Substitutions in a minibinder against a Methanosarcinaceae tetratricopeptide repeat protein

The binder covers a mostly helical surface of its target, a tetratricopeptide repeat protein from Methanosarcinaceae. Aromatic and aliphatic side chains form a nonpolar patch there, accompanied by acidic and basic groups and a few loop residues. The binder is a 70-residue miniprotein with four helices.

Target sequence: MGFLDSLFKKKVEGKTAEEWYALGVRENDPEKKIEYFDKVLKLKPDFAGVWNLRGLEFVVLKRYEEAIASFDKALEIRPVYPEAKYNKEDAETELRKIKASEAKAGEKGEEGTVERKET

Starting binder sequence: MSRRAAFFDRLFEAAYRYGNFNFEDVLRLVERYEAGELSDAELRAFKRENPDAYRFFAILLILLREARRQ

Modelled complex:
Amino acid sequence: MGFLDSLFKKKVEGKTAEEWYALGVRENDPEKKIEYFDKVLKLKPDFAGVWNLRGLEFVVLKRYEEAIASFDKALEIRPVYPEAKYNKEDAETELRKIKASEAKAGEKGEEGTVERKET
Amino acid sequence: MSRRAAFFDRLFEAAYRYGNFNFEDVLRLVERYEAGELSDAELRAFKRENPDAYRFFAILLILLREARRQ
Repeated sequence: MGFLDSLFKKKVEGKTAEEWYALGVRENDPEKKIEYFDKVLKLKPDFAGVWNLRGLEFVVLKRYEEAIASFDKALEIRPVYPEAKYNKEDAETELRKIKASEAKAGEKGEEGTVERKET
Repeated sequence: MSRRAAFFDRLFEAAYRYGNFNFEDVLRLVERYEAGELSDAELRAFKRENPDAYRFFAILLILLREARRQ
């Protein structure tokens, strides 16, 4: 298994970065898009644009910490990258909203024994 | 086989897949953005109201920038 793969392996799972990128572009499911973009980044880890796209898909999934990490990678590679900076700031705002909502849910759960129905 | 033709085939296919927004409108928005003619407020509103189209906007921006390097 491994020896023949090592002799002919110039790709990731039989595809070039361009082929993985095309699959990521065409895919509508954000989890699958991330999988394809991760293959691109394995072959081209300094592709700032794909790090930014990866982050946007994590935003769709509401996985904001992972989105921010992706945008940070894009900004590390390309420090002047207004789209990635804006996307990161937007994701940070959404993360703060989720944390605030979780705090309210915890308080509401503790008060949930008091029902305001007039029966 | 033209590299530009292959590039546009990928753009067309992506736009067709998303189905719920006009390809030409998103392409024009990318062009305005690259020209410095799209305000921050306009971009934020577009993203908020059209999250799938914004994902496509981001793809188009990368593809156009790569095409301009050729």

All structures and outcomes here are computed rather than measured, with the effect of each substitution inferred from a prediction of the complex.

In the starting model, binder helix 4 lays Ile59, Ile62 and Leu63 across target Tyr21, Val25, Phe47, Gly49 and Leu53. Helix 1 forms salt bridges with target Glu18 and Arg26, while helices 2 and 3 reach the target stretch from Glu83 to Asp90. Every substitution is in the binder, and each mutant is made from the running best, initially the starting design.

1. The F7L mutant is predicted to bind far less strongly than the starting design. Neither phenylalanine nor leucine at this helix 1 position holds a steady contact with the target, and binder Glu66 gains packing against target Phe47. These contacts do not explain the loss. The starting design remains the running best.

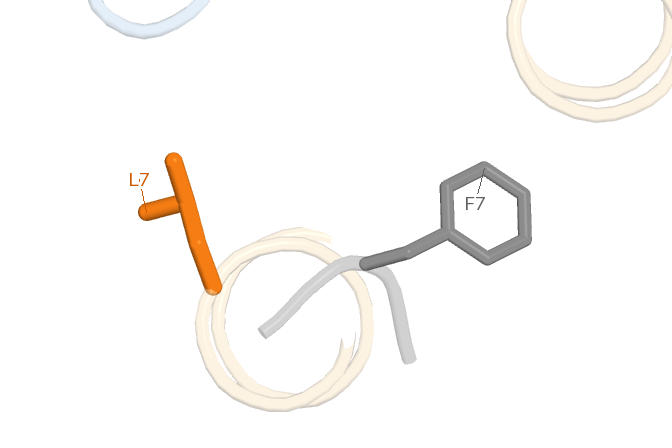
F7L, with the old binder laid onto the new pose, the old side chain gray and the new one orange; target residues, blue in close-ups, are too distant to appear here. Dashes in these pictures mark polar contacts in a single prediction; a bond that most other predictions lack is treated as absent in the text.

2. The computed effect of A58I on binding is negative. Binder Ala58, in helix 4, only grazes target Leu53 and Leu56, whereas isoleucine packs against both and against target Glu83. Binder Glu66 again picks up target Phe47. The added packing brings no predicted benefit, perhaps because a branched side chain fits awkwardly beside the carboxylate. Alanine stays.

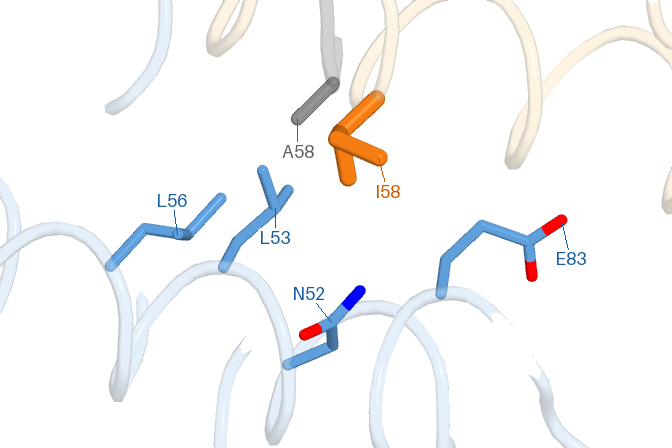
A58I with target Asn52, Leu53, Leu56 and Glu83.

3. According to the prediction, A6R/I62V binds the target better than the running best. Position 6, in helix 1, has no lasting target contact before or after. In helix 4, the smaller Val62 keeps isoleucine's packing against target Phe47, Gly49 and Leu53 and adds Tyr21. The pose shifts: binder Glu66 meets target Phe47, and binder Arg10 loses its salt bridge to target Glu18. Binder Arg17 and Arg69 also move away from target Arg26 and Arg78, respectively. Reduced repulsion may help, though neither substitution can be credited alone. Both are carried forward.

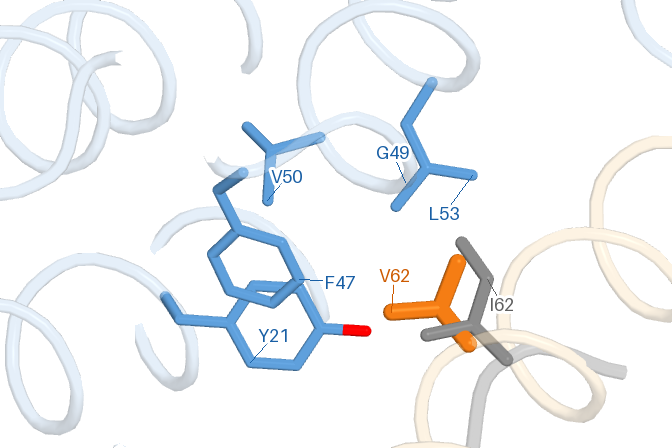
I62V with target Tyr21, Phe47, Gly49, Val50 and Leu53.

4. The R3A/F7L/A58I mutant is expected to bind less strongly than the running best. Position 3, in helix 1, makes no steady target contact with either side chain, while Leu7 reaches target Ala22, which phenylalanine does not. Ile58 again packs against target Leu53, Leu56 and Glu83, and binder Arg69 returns to the vicinity of target Arg78. Both F7L and A58I are unfavorable alone in the starting design, so either could contribute. Nothing is kept.

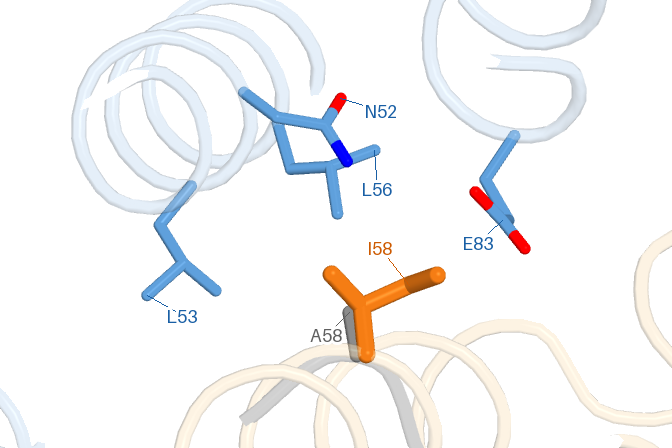
A58I beside target Asn52, Leu53, Leu56 and Glu83.

5. The predicted effect of Y33P/E66L on binding is strongly negative. In the running best, binder Tyr33 in helix 2 packs against and hydrogen-bonds to target Glu83, and binder Glu66 in helix 4 rests on target Phe47. The mutant cannot be placed reliably, so its contacts are unknown. Proline removes the phenol and may disrupt helix 2, but its effect is not isolated. The pair is dropped.

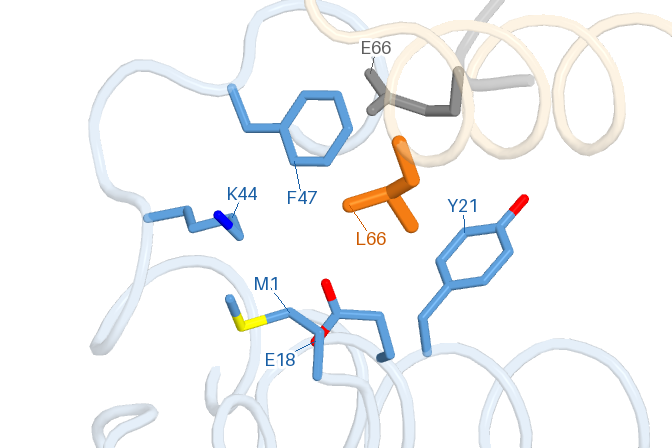
E66L with target Glu18, Tyr21, Lys44 and Phe47.

6. As modelled, F7L/R10A/L11F binds the target better than the running best. All three sit in helix 1. Leu7 packs against target Tyr21 and Ala22, where phenylalanine has no steady contact. Ala10 settles against target Arg26, which arginine only brushes, and position 11 trades a faint contact with target Arg26 for one with Val25. Binder Tyr18 gains target Asn28, while binder Arg3 comes near target Lys9. Removing a bulky positive group beside target Arg26 may let the helix seat more closely. The contrast with mutant 1 suggests that the value of Leu7 depends on its surroundings. This mutant becomes the running best.

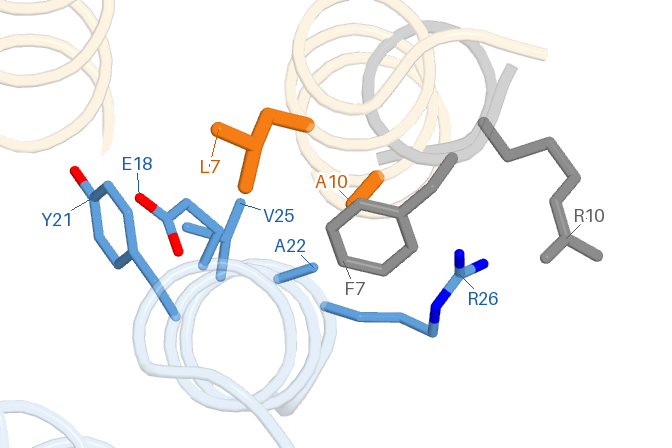
F7L and R10A with target Glu18, Tyr21, Ala22, Val25 and Arg26, the old binder laid onto the new pose.

7. The A14W/Y33N/R44W mutant is predicted to bind far less strongly. Before substitution, binder Ala14 (helix 1) lies against target Arg26, binder Tyr33 (helix 2) engages target Glu83, and binder Arg44 (helix 3) packs against target Tyr86 and pairs with Glu89. No dependable pose emerges afterward. Crowding by tryptophan and lost polar contacts are both plausible causes. The running best stands.

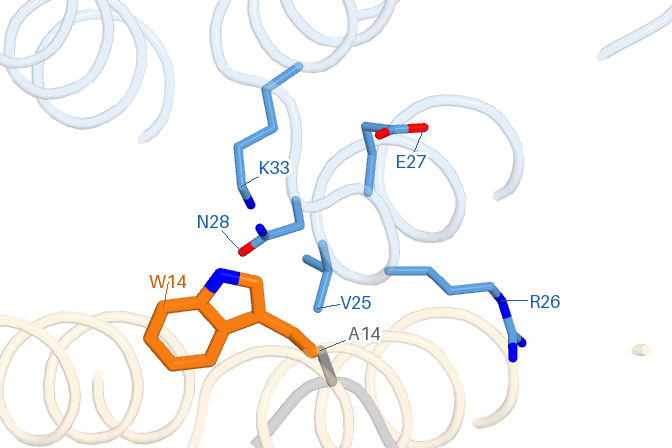
A14W laid onto the earlier design's pose, with target Val25, Arg26, Glu27, Asn28 and Lys33.

8. The modelled effect of A10R/E49R/R65E on binding is strongly negative. Arg10 exchanges alanine's packing against target Arg26 for a salt bridge to target Glu18, and position 49 in helix 3 stays off the interface. In helix 4, Glu65 pairs with target Arg78, replacing a like-charge encounter but giving up arginine's bridge to target Glu83. The pose shifts, and despite some new contacts, binder Leu7 leaves target Tyr21 and Ala22 and binder Glu13 loses target Arg26. The new charge pairs seem not to repay the displacement of helix 1. None of the three is retained.

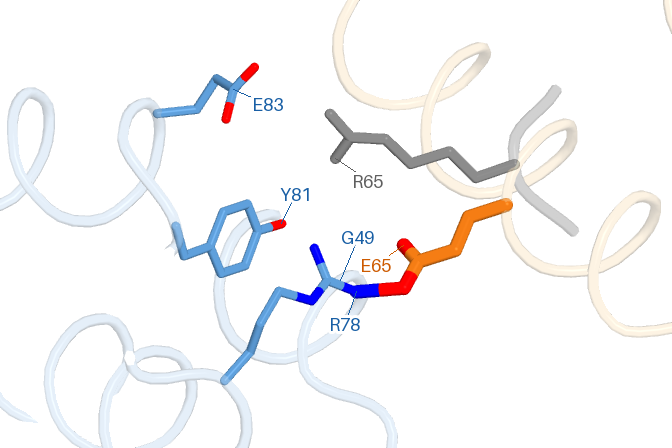
R65E with target Gly49, Arg78, Tyr81 and Glu83.

9. According to the prediction, A14L/Y54F binds worse than the running best. Leu14 keeps the helix 1 contact with target Arg26 and adds Asn28. Phe54, in helix 4, preserves tyrosine's packing against target Leu56 and Asn87 but lacks the hydroxyl that hydrogen-bonds to Asn87. Binder Arg55 leaves target Val60, bonds to target Asn28 and nears the like charge of target Lys33. Either the missing hydroxyl or the bulk at position 14 could be responsible. Both substitutions are set aside.

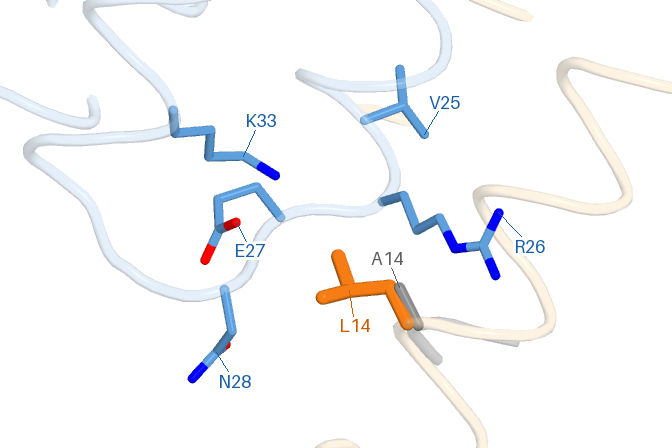
A14L with target Val25, Arg26, Glu27, Asn28 and Lys33.

10. The R3M/L63P mutant is expected to bind far less strongly. Met3 keeps arginine's packing against target Glu18 without placing a charge near target Lys9. Pro63, like leucine, touches target Tyr21, but elsewhere in helix 4, binder Leu61 loses target Glu83 and binder Glu66 loses target Phe47. Proline cannot donate a backbone hydrogen bond, so distortion of this helix is a likely, though unisolated, cause. The running best is unchanged.

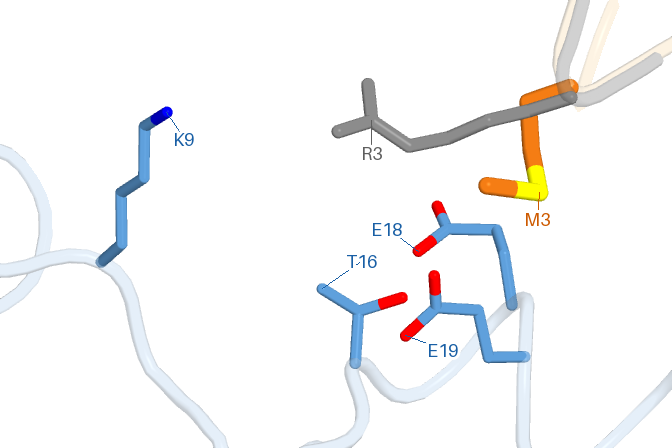
R3M with target Lys9, Thr16, Glu18 and Glu19.

11. The computed effect of V62Y on binding is strongly negative. Binder Val62 in helix 4 fits against target Phe47, Gly49 and Leu53, whereas the tyrosine mutant has no trustworthy placement. This site accommodates both valine and isoleucine, which suggests that the space over the glycine suits a compact aliphatic group and is too tight for a phenol ring. Valine stays.

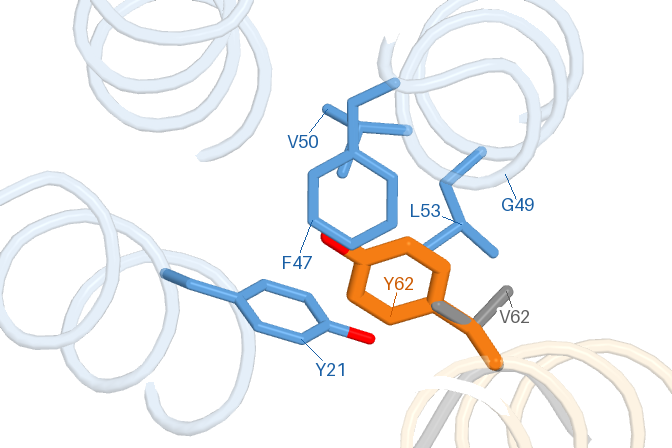
V62Y laid onto the earlier design's pose, with target Tyr21, Phe47, Gly49 and Leu53.

12. In the prediction, A14V/A58R/R65E binds far worse than the running best. The substitutions enlarge binder Ala14 beside target Arg26, put a long charged group where binder Ala58 skims target Leu53 and Leu56, and reverse the charge that pairs with target Glu83. Each could be costly, but the pose is too uncertain to show new contacts. The mutant is discarded.

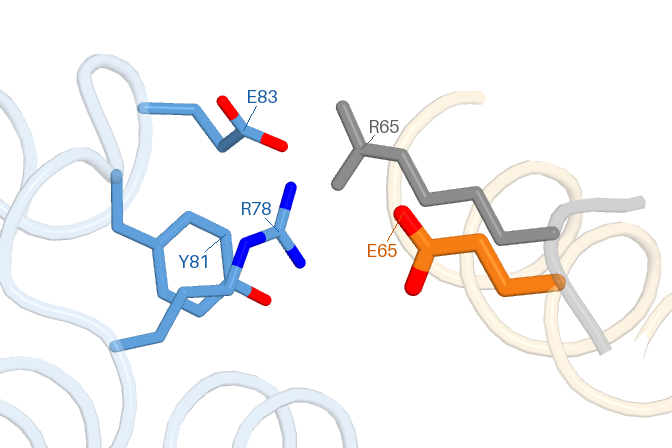
R65E laid onto the earlier design's pose, with target Arg78, Tyr81 and Glu83.

13. The L61H mutant is predicted to bind less strongly. Histidine at this helix 4 position keeps leucine's packing against target Glu83 and adds a hydrogen bond to it. However, that glutamate loses its hydrogen bond from binder Tyr33 and its salt bridge with binder Arg65, which now lies against target Arg78. The new donor appears to displace better partners for the same carboxylate. Leucine is retained.

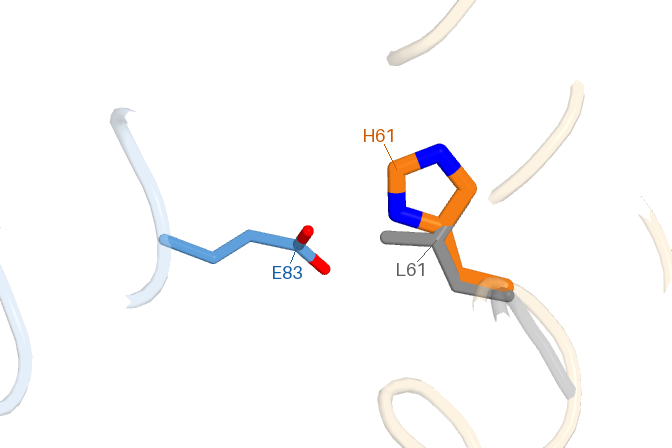
L61H with target Glu83.

14. The modelled effect of R44I on binding is strongly negative. From helix 3, binder Arg44 lies against target Tyr86 and forms a salt bridge with target Glu89, while isoleucine holds on to neither. No other contact changes, so the loss probably reflects arginine's reach, its charge or both. Arginine stays.

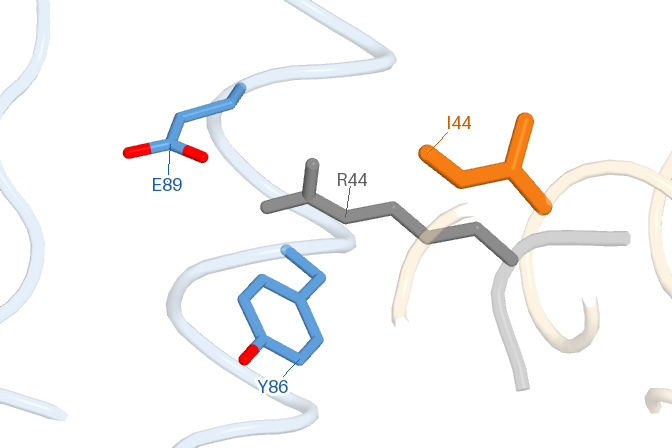
R44I with target Tyr86 and Glu89.

15. According to the prediction, F11D binds worse than the running best. Binder Phe11 makes only glancing contact with target Val25, and aspartate has no steady target partner. Binder Leu7 also loses target Tyr21 and Ala22, and binder Arg3 moves away from target Lys9. A nonpolar residue at position 11 may therefore help hold helix 1 in place for its neighbors. The substitution is not kept.

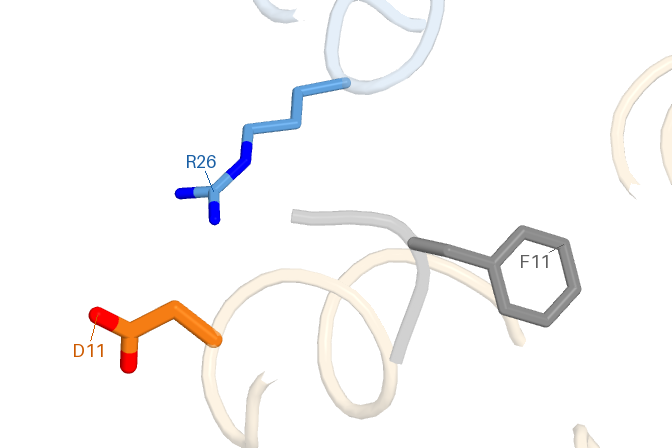
F11D with target Arg26, the old binder laid onto the new pose.

16. The L7K/R55V mutant is expected to bind far less strongly. Lysine puts a charge where binder Leu7 meets target Tyr21 and Ala22. In helix 4, valine replaces an arginine that pairs with target Glu57 and packs against target Val60. The model finds no convincing arrangement for the complex, and the two possible costs cannot be separated. Neither substitution goes forward.

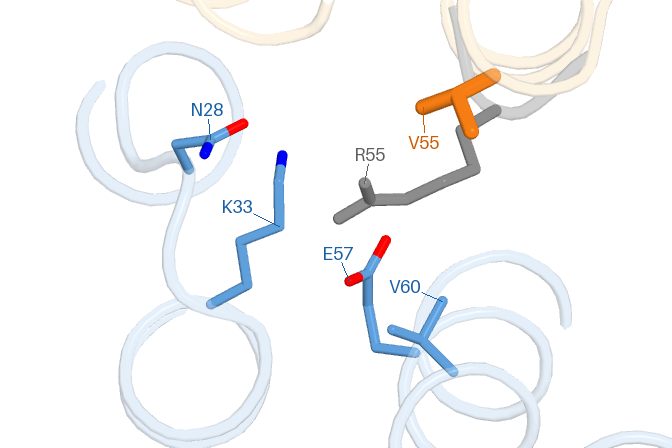
R55V laid onto the earlier design's pose, with target Asn28, Lys33, Glu57 and Val60.

17. The predicted effect of R3A on binding is positive. Near the start of helix 1, binder Arg3 packs against target Glu18 but sits close to the positive charge of target Lys9. Alanine keeps the packing, and relief of that repulsion probably explains the gain. The same substitution appears in mutant 4, but there it comes with two others and replaces an arginine with no steady target contact. R3A joins the running best.

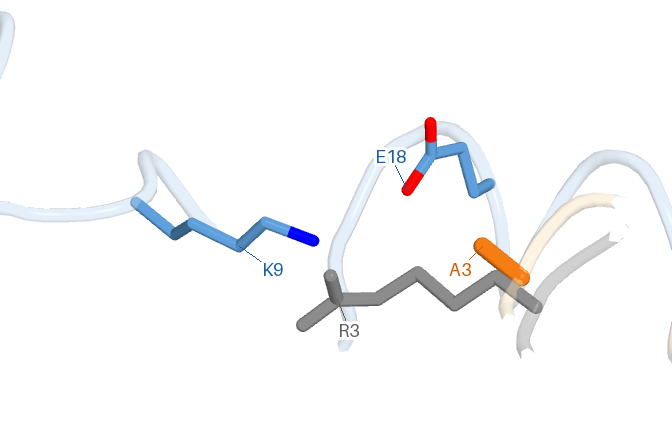
R3A with target Lys9 and Glu18.

18. As computed, A58I/I59G/L63V binds about as well as the running best. In helix 4, Ile58 turns alanine's light touch into packing against target Leu53, Leu56 and Glu83. Gly59 gives up isoleucine's packing against target Val25 and Leu53 and makes a backbone hydrogen bond to target Tyr21, which Val63 contacts as leucine does. Helix 1 gains contacts with target Glu18 and Tyr21, while binder Ala14 loses target Arg26 and binder Arg55 loses the backbone of target Asn28. Gains and losses may cancel, or smaller neighbors may make room for Ile58. The running best stays as it is.

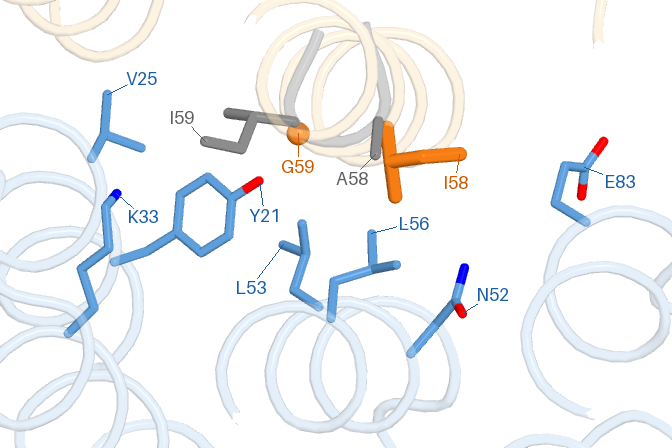
A58I and I59G with target Tyr21, Val25, Leu53, Leu56 and Glu83.

The best design overall is mutant 17, which carries R3A/A6R/F7L/R10A/L11F/I62V. It is predicted to bind far better than the starting design, and its interface is modelled with confidence.

Final binder sequence: MSARARLFDAFFEAAYRYGNFNFEDVLRLVERYEAGELSDAELRAFKRENPDAYRFFAILLVLLREARRQ

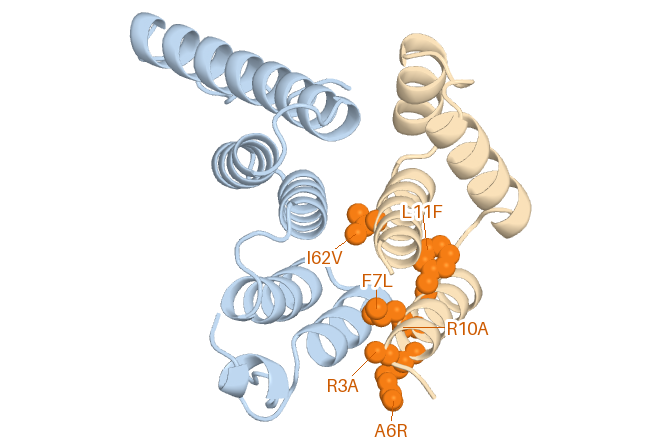
The whole final complex, with the target pale blue, the binder pale orange and side chains that differ from the start as orange spheres.

The predictions favor an intact helix 4 that presents aliphatic side chains to the target's nonpolar patch, with a compact residue such as valine at binder position 62 over target Phe47, Gly49 and Leu53. Alanine suits binder position 58, where isoleucine breaks even only alongside smaller residues at 59 and 63. On helix 1, they favor Ala3 near target Lys9 and Glu18, and the combination of Leu7, Ala10 and Phe11 facing target Tyr21, Ala22, Val25 and Arg26.

Among the polar contacts, they favor binder Arg44 reaching target Tyr86, and binder Tyr33 and Arg65 engaging target Glu83 with a nonpolar Leu61 beside them. Binder Tyr54 at target Asn87, binder Arg55 at target Glu57 and a small binder residue at 14 also appear worth keeping, although that evidence comes only from combined substitutions. The predictions disfavor tyrosine at binder position 62, aspartate at 11, a competing hydrogen-bond donor at 61, and mutants that put proline into the contacting helices.